Client: The target is a DUF465 domain-containing protein from Pseudomonadota: MSDETFDEVTSLRTRLEELRSEHRDLDEAIARLSQAPGDDELMLRRLKKRKLALKDRIAAIEHLLTPDERA

The starting antibody Fv, numbered sequentially along each chain, is: VH: QVQLVQSGAEVKKPGASVKVSCKASGYTSTGLVINWVRQATGQGLEWMGWMLLDFDFAGYAQKFQGRVTMTRNTSISTAYMELSSLRSEDTAVYYCARFKFPPSKPGRYSMDVWGQGTTVTVSS VL: QSVLTQPPSVSAAPGQKVTISCSGSSSNIGRFAVYWYQQLPGTAPKLLIYSNNKRPSGIPDRFSGSKSGTSATLGITGLQTGDEADYYCGTRQSSLVVRVVFGGGTKLTVL

Structure prediction before any mutation:
């Protein structure tokens, strides 16, 4: 494995962990806003939209690192 | 439905560089991975690498390490492949092709949509 | 030189059948799904078979695929003159990030 290949893996894994951390933070924020009386419903919908977009980005990086489908 | 539209043919001298564009149009979601594949006249397909359009990440085939750079401009949904230090052996048709999306579906490493190809001719 | 080995050419008469082999190793075909692409003269490649043996919508069932061990086979029955094309197998090569490898291609001539 060349140094360039190792750098690619490290860059992808680093970004993946950042996105996973952000996803966990959004989950917590959504849970708390959903239970607070008088929460701004528009903000909650925006956070849920952001979480969905983040899930797709996580999947795209996992696609490049994850072992292939088996026959 | 995604279409991939590539830039036009290029004629270059040895030692120069070429930059080919690949615009994704139609209904696309985030997470698009664009592969670059070349084919010299009468020869087979040769994979060069991938570019994850949503991020500034690329992975290159070992043969092209140090000569190829893959980039993107997300505001216009366009991927780029730049090949430097050109020589006559680099004369080929250059294709972009996506991996099937979403990756949860069967065949997620198939290249199900291809650009029309860009002919690059390297001659003195 | 291609990582996956295909015969350079095959030929058969209209109406007959042909098989195209693709030979790899435990680090590619032996581990990952195989894909087949058809390239008609003057055109970009088109996905023909995915996941070893599945056909995309619009591909007739006279095209078939199979895989055994480190080898894969494309089968074409009821040959038509319009099947005259180059055929490529492709798969992943074992690595920490995605790497793609292709066969050298097989030119099918319908005589």
């Amino acid at each position: 494995m060349s140094d360039e290949t190792f750098d690619e893996v490290t860059s992808l894994r680093t970004r993946l962990e950042e996105l996973r951390s952000e996803h966990r933070d959004l989950d917590e924020a959504i849970a708390r806003l959903s239970q607070a009386p008088g929460d701004d419903e528009l903000m909650l919908r925006r956070l849920k939209k952001r979480k969905l977009a983040l899930k797709d980005r996580i999947a795209a990086i996992e696609h490049l690192l994850t072992p292939d489908e088996r026959a | 439905q995604v279409q991939l539209v590539q830039s036009g043919a290029e004629v270059k001298k040895p030692g120069a560089s070429v930059k080919v564009s690949c615009k994704a149009s139609g209904y696309t979601s985030t997470g698009l991975v664009i592969n670059w594949v070349r084919q010299a006249t009468g020869q087979g397909l040769e994979w060069m690498g991938w570019m994850l359009l949503d991020f500034d990440f690329a992975g290159y085939a070992q043969k092209f390490q140090g000569r190829v750079t893959m980039t993107r401009n997300t505001s216009i949904s366009t991927a780029y492949m730049e090949l430097s230090s050109l020589r006559s052996e680099d004369t080929a048709v250059y294709y972009c092709a996506r991996f099937k999306f979403p990756p949860s579906k069967p065949g997620r490493y198939s290249m199900d949509v291809w650009g029309q190809g860009t002919t690059v001719t390297v001659s003195s | 030189q291609s990582v996956l080995t295909q015969p350079p050419s095959v030929s058969a008469a209209p109406g007959q059948k042909v098989t195209i082999s693709c030979s790899g190793s435990s680090s590619n075909i032996g581990r990952f799904a195989v894909y087949w692409y058809q390239q008609l003269p003057g055109t970009a490649p088109k996905l023909l078979i995915y996941s070893n043996n599945k056909r995309p919508s619009g591909i007739p069932d006279r095209f078939s695929g199979s895989k055994s061990g480190t080898s894969a086979t494309l089968g074409i029955t009821g040959l038509q003159t319009g099947d005259e094309a180059d055929y490529y197998c492709g798969t992943r090569q074992s690595s920490l990030v995605v790497r793609v490898v292709f066969g050298g291609g097989t030119k099918l001539t319908v005589l």

Consultant: Every structure and binding effect here is computed, not measured.

Client: With H: and L: marking the antibody's heavy and light chains, and target residues unprefixed, what does H:p.Gly59Tyr/L:p.Ala33Arg do?

Consultant: H:Gly59 in CDR-H2 grazes Glu8, and L:Ala33 in CDR-L1 rests against Glu69. The pair is predicted to diminish binding, so the start remains the incumbent. The variant cannot be placed reliably; either larger side chain might crowd the interface.

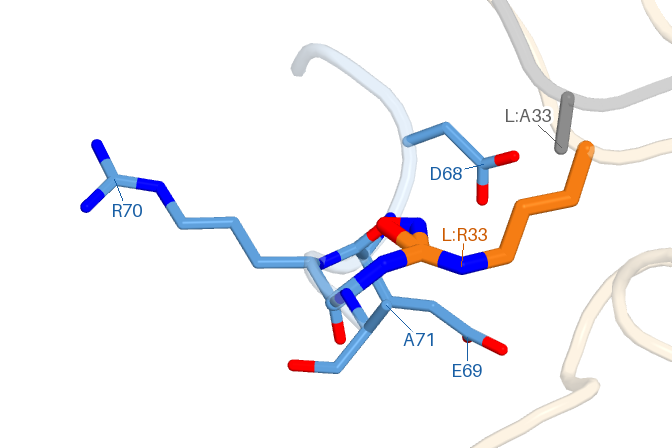
L:p.Ala33Arg, old side chain gray and new orange, with target residues Asp68, Glu69, Arg70 and Ala71 in blue. Here and below, any dashes link polar atoms that lie close in one sampled model; a bond that most other predictions lack is treated as absent in the text.

Client: What about H:p.Phe57Leu?

Consultant: This CDR-H2 phenylalanine lies against Ser11, Leu12 and Arg15 on a target helix. Leucine is predicted to boost binding and is carried forward. It meets the same residues, so a smaller, flexible hydrophobic group may fit better than a rigid ring.

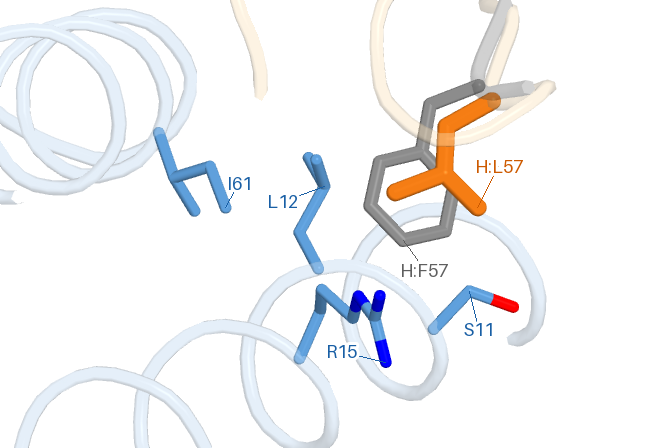
H:p.Phe57Leu beside Ser11, Leu12, Arg15 and Ile61.

Client: And H:p.Phe101Leu/L:p.Arg99Lys?

Consultant: H:Phe101 in CDR-H3 brushes Asp56, while L:Arg99 in CDR-L3 hydrogen-bonds to Thr5 and forms a salt bridge with Glu8. This round is predicted to diminish binding sharply and is dropped. H:Leu101 reaches Ala60, but L:Lys99 holds no lasting contact, and H:Leu57 and H:Pro103 lose packing. Lysine keeps the charge yet may lack arginine's reach and bonding geometry, though either substitution could be responsible.

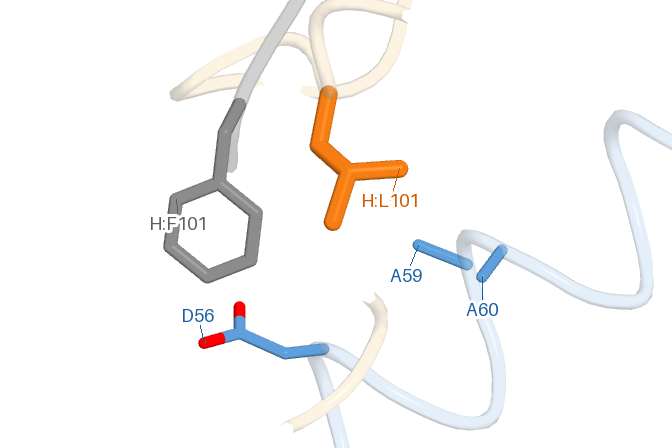
H:p.Phe101Leu near Asp56, Ala59 and Ala60, with the old binder overlaid on the new pose.

Client: How does L:p.Gly30Asp fare?

Consultant: L:Gly30 in CDR-L1 has no stable target contact. Predicted binding is essentially unchanged, and the incumbent stays. Aspartate finds no partner either, which probably explains the indifference.

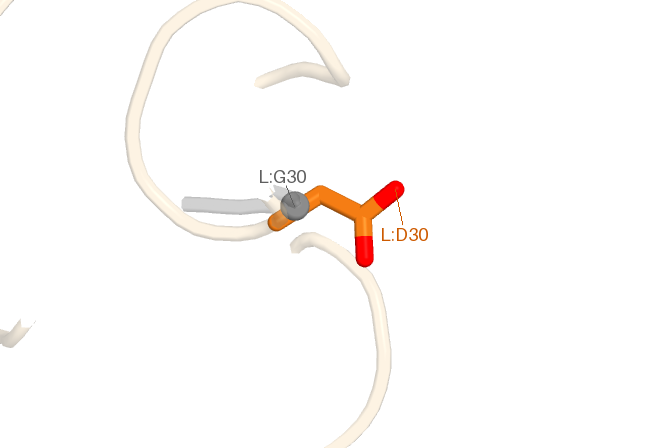
L:p.Gly30Asp, with no target residue close enough to draw.

Client: What comes of H:p.Ala58Thr?

Consultant: H:Ala58 in CDR-H2 only skims Glu8. Threonine is predicted to boost binding and joins the incumbent. Its own contact remains marginal, but neighbouring H:Leu57 now reaches Ile61, suggesting an indirect effect on the loop's shape.

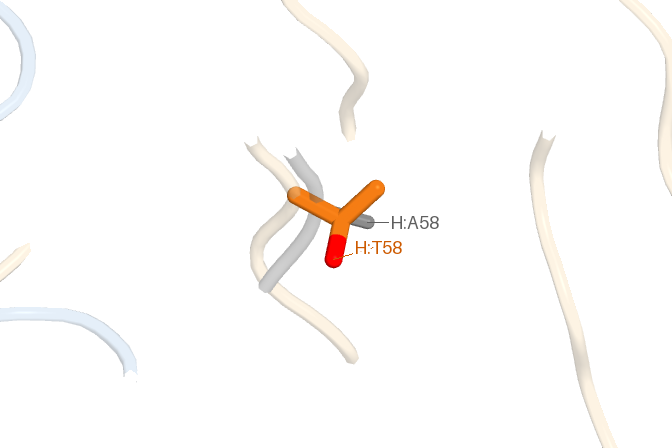
H:p.Ala58Thr, with no target residue within drawing range.

Client: And H:p.Gly59His, next door?

Consultant: The glycine makes only glancing contact with Glu8. Histidine is predicted to diminish binding greatly, so glycine stays. The ring touches and hydrogen-bonds to Glu8, but the backbone of H:Tyr60 loses its bond to that residue, and H:Leu57 leaves Ser11 and Ile61. A bulky side chain here seems to displace its neighbours.

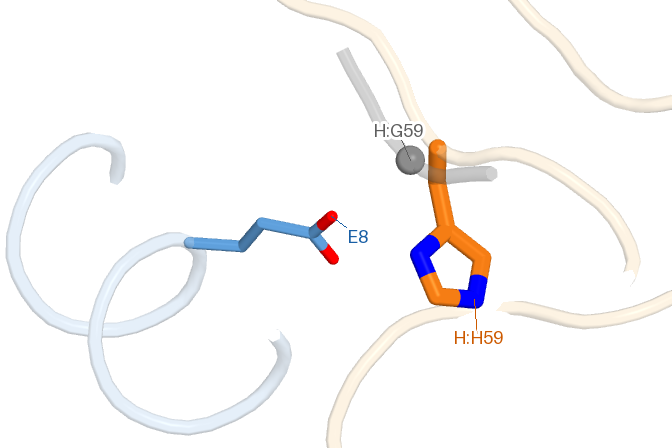
H:p.Gly59His beside Glu8.

Client: What happens with H:p.Arg108Ser/L:p.Phe32Thr?

Consultant: H:Arg108 in CDR-H3 lies against His63 and hydrogen-bonds to it; L:Phe32 in CDR-L1 contacts Thr66. Predicted binding holds level, and neither substitution is kept. H:Ser108 bonds to His63 through its backbone, while L:Thr32 grazes Asp68 and Glu69. CDR-L3 loses hydrogen bonds to Thr66 but gains contact with Pro67, so this region appears adaptable.

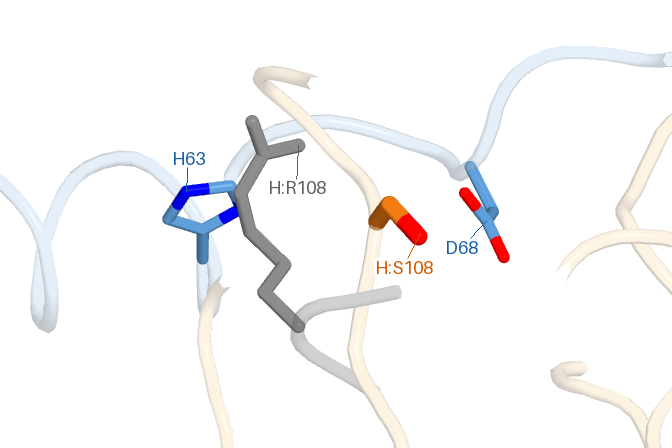
H:p.Arg108Ser near His63 and Asp68, with the old binder overlaid on the new pose.

Client: What does L:p.Val97Asp do?

Consultant: L:Val97 in CDR-L3 nestles against Glu8 and Val9. Aspartate is predicted to diminish binding severely and is set aside. No dependable pose emerges, but a carboxylate would plausibly repel Glu8 and be costly to bury against Val9.

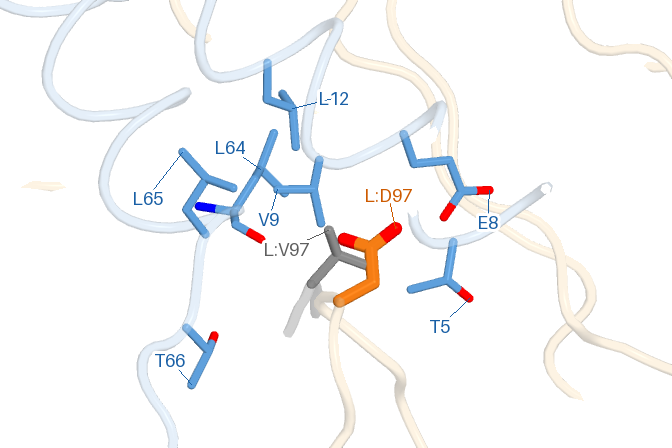
L:p.Val97Asp overlaid on the earlier pose, with Glu8, Val9, Leu12 and Leu64 among the surrounding residues.

Client: And H:p.Tyr109Thr?

Consultant: This CDR-H3 tyrosine leans on His63 and hydrogen-bonds to its backbone. Modelled binding hardly moves, leaving the incumbent in place. Threonine gives up both interactions and merely brushes Glu69, so they appear dispensable.

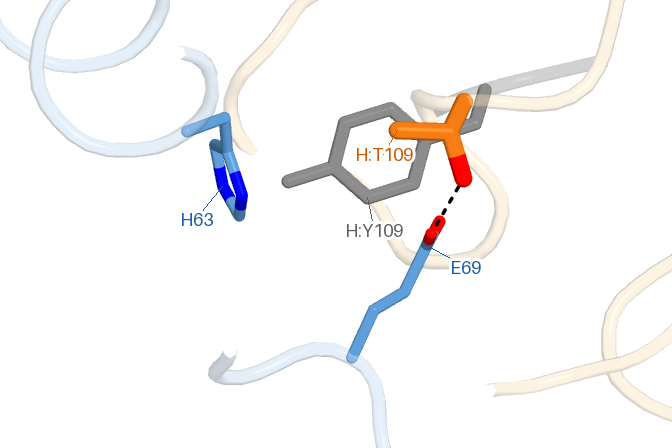
H:p.Tyr109Thr beside His63 and Glu69.

Client: How about H:p.Asp54Leu/H:p.Arg108Tyr?

Consultant: H:Asp54 in CDR-H2 forms a salt bridge with Arg57, and H:Arg108 hydrogen-bonds to His63. Together the substitutions are predicted to diminish binding, and both are dropped. Each new residue touches the same partner without the polar bond, and H:Leu57 loses some packing. The missing salt bridge is a plausible cause, though this round does not isolate it.

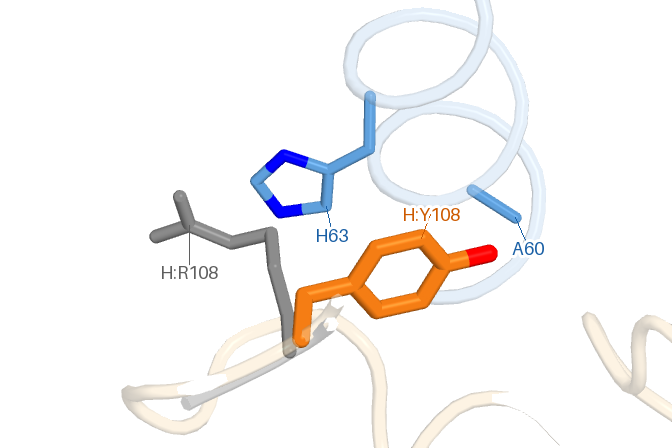
H:p.Arg108Tyr beside Ala60 and His63.

Client: What follows from H:p.Leu52Ile/L:p.Val97Ser?

Consultant: H:Leu52 in CDR-H2 sits against Ile61 and Leu64, and L:Val97 against Glu8 and Val9. The combination is predicted to diminish binding steeply, so the incumbent stands. Its pose is uncertain. Serine, like aspartate, removes a hydrophobic surface, but isoleucine's different branching could also contribute.

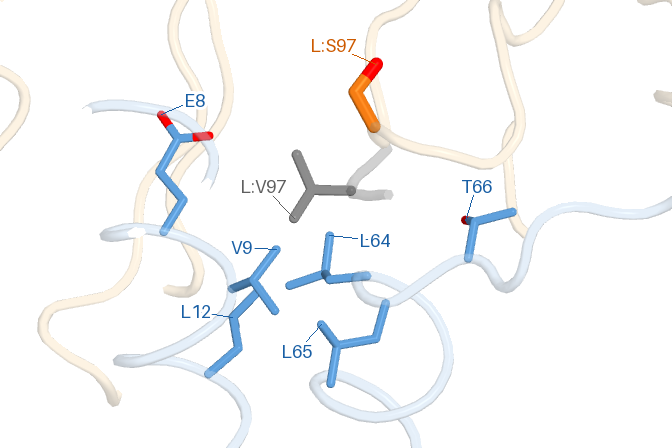
L:p.Val97Ser overlaid on the earlier pose, near residues including Glu8, Val9, Leu12 and Leu64.

Client: And H:p.Leu57Val?

Consultant: In the incumbent, H:Leu57 spans Ser11, Leu12, Arg15 and Ile61. Shortening it is predicted to diminish binding greatly, and leucine remains. Valine retains only Leu12, apparently lacking the reach for the others.

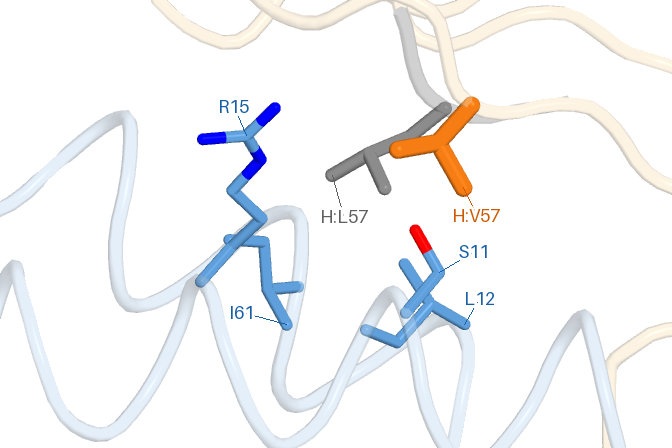
H:p.Leu57Val beside Ser11, Leu12, Arg15 and Ile61.

Client: What about H:p.Gly31Asp?

Consultant: H:Gly31 in CDR-H1 lightly brushes Asp56, Arg57 and Ala60. This substitution is predicted to diminish binding and is not kept. Aspartate makes no lasting contact, while H:Thr30 and H:Asp54 lose packing against Arg57. Added bulk or repulsion from Asp56 may push the loop away.

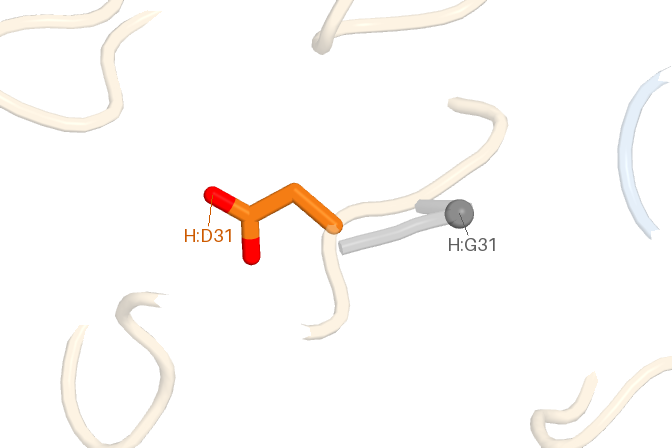
H:p.Gly31Asp, with the old binder overlaid on the new pose and no target residue near enough to draw.

Client: How does H:p.Leu57Ile compare?

Consultant: The leucine again starts against Ser11, Leu12, Arg15 and Ile61. Its isomer is predicted to diminish binding sharply and is discarded. Isoleucine keeps Ser11 and Leu12 but loses Arg15 and Ile61. Like valine, it branches next to the backbone, so shape seems to matter beyond size and hydrophobicity.

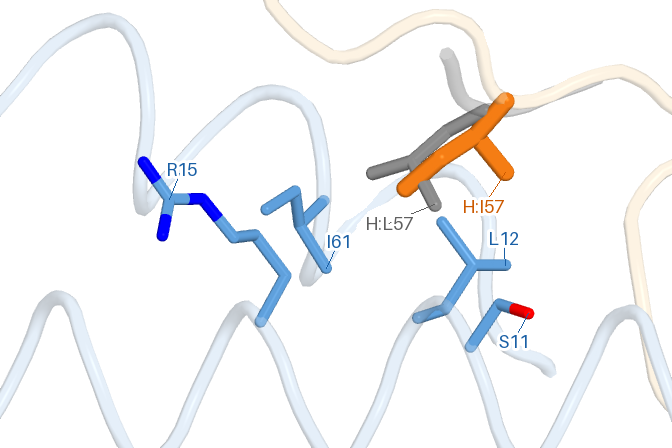
H:p.Leu57Ile beside Ser11, Leu12, Arg15 and Ile61.

Client: And H:p.Pro103Trp/H:p.Arg108Tyr?

Consultant: In CDR-H3, H:Pro103 contacts Ala59 and Ala60, while H:Arg108 bonds to His63. Binding is predicted to stay about the same, so the incumbent continues. Tryptophan adds contact with His63, which tyrosine touches without the hydrogen bond. Extra packing may simply offset lost polar interactions.

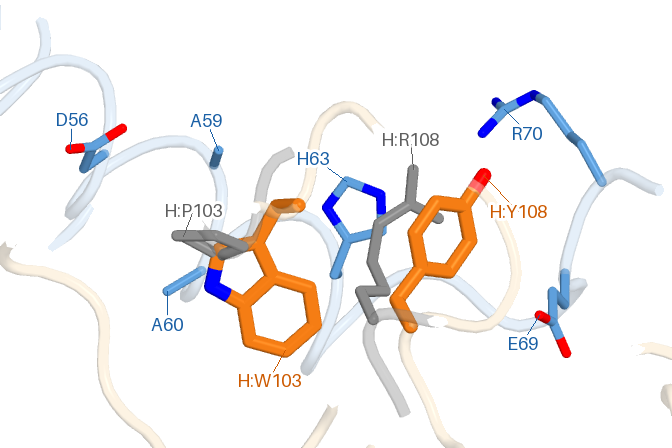
H:p.Pro103Trp/H:p.Arg108Tyr with Asp56, Ala59, Ala60, His63, Glu69 and Arg70.

Client: What does H:p.Phe55Leu/H:p.Pro102Tyr do?

Consultant: H:Phe55 in CDR-H2 touches Arg15, Leu19, Arg57 and Ile61; H:Pro102 in CDR-H3 skims Asp56. The pair is predicted to boost binding and is carried forward. H:Leu55 keeps all those partners except Leu19, while H:Tyr102 only grazes His63. Elsewhere, H:Thr30 gains a hydrogen bond to Asp56, H:Leu52 reaches Ala60 and H:Phe99 meets Leu64, although H:Leu57 loses Ser11 and Ile61. The interface seems to resettle, and neither substitution can be credited alone.

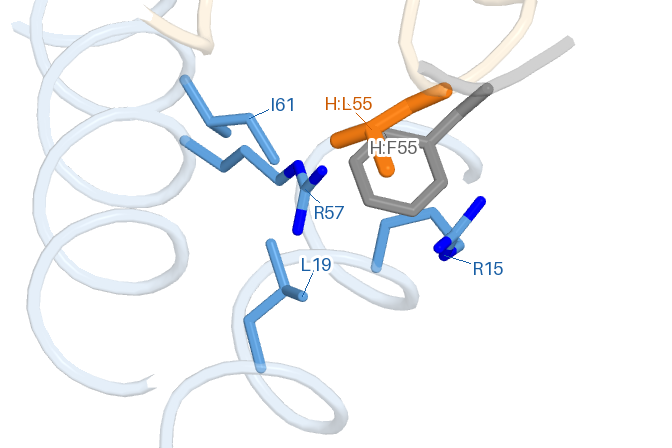
H:p.Phe55Leu beside Arg15, Leu19, Arg57 and Ile61.

Client: And H:p.Pro106Ala?

Consultant: This CDR-H3 proline has only faint contact with His63. No appreciable change in binding is predicted, and proline stays. Alanine just brushes Pro67, suggesting a peripheral position.

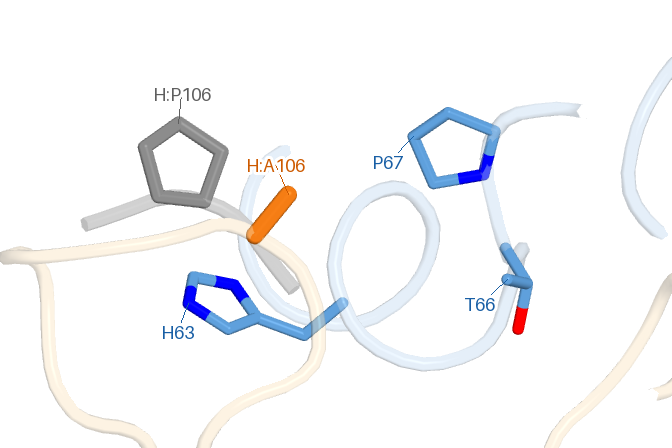
H:p.Pro106Ala near His63, Thr66 and Pro67.

Client: Which design ranks best overall?

Consultant: The one carrying H:p.Phe55Leu/H:p.Phe57Leu/H:p.Ala58Thr/H:p.Pro102Tyr. That set is predicted to boost binding greatly over the start, with moderate confidence in the modelled interface. Its sequence is: VH: QVQLVQSGAEVKKPGASVKVSCKASGYTSTGLVINWVRQATGQGLEWMGWMLLDLDLTGYAQKFQGRVTMTRNTSISTAYMELSSLRSEDTAVYYCARFKFYPSKPGRYSMDVWGQGTTVTVSS VL: QSVLTQPPSVSAAPGQKVTISCSGSSSNIGRFAVYWYQQLPGTAPKLLIYSNNKRPSGIPDRFSGSKSGTSATLGITGLQTGDEADYYCGTRQSSLVVRVVFGGGTKLTVL

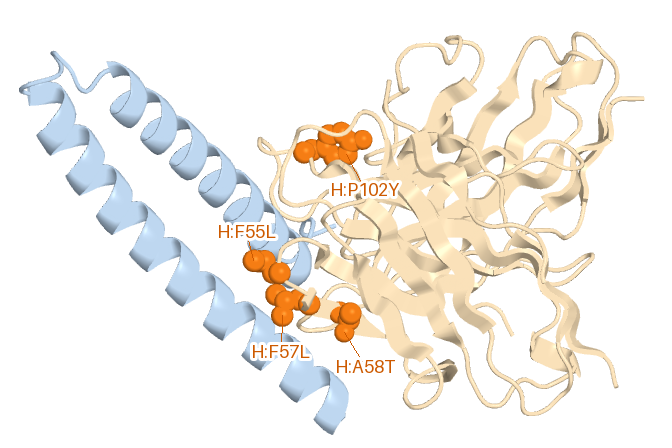
The whole complex, target pale blue and binder pale orange, with side chains that differ from the start as orange spheres.

Client: So what does this target want from a binder?

Consultant: The predictions favor closely fitted hydrophobic side chains against its helices. H:Val33, H:Trp50, H:Leu52, H:Phe99, H:Phe101 and L:Val98 surround Leu64. H:Leu57 covers Leu12 and Arg15, where leucine outranks phenylalanine, valine and isoleucine, and L:Val97 supplies a nonpolar surface for Val9 and Leu12. H:Thr58 is also favored, as is H:Leu55 together with H:Tyr102.

Around that core, they favor keeping complementary charges: H:Asp54 for Arg57 and L:Arg99 for Glu8, though each is changed only within a pair. They argue against bulk at H:Gly59, aspartate at H:Gly31, polar replacements for L:Val97, and branching next to the backbone at H:Leu57. The CDR-H3 stretch from H:Pro106 to H:Tyr109 appears more tolerant, with no predicted gain from the substitutions tried there.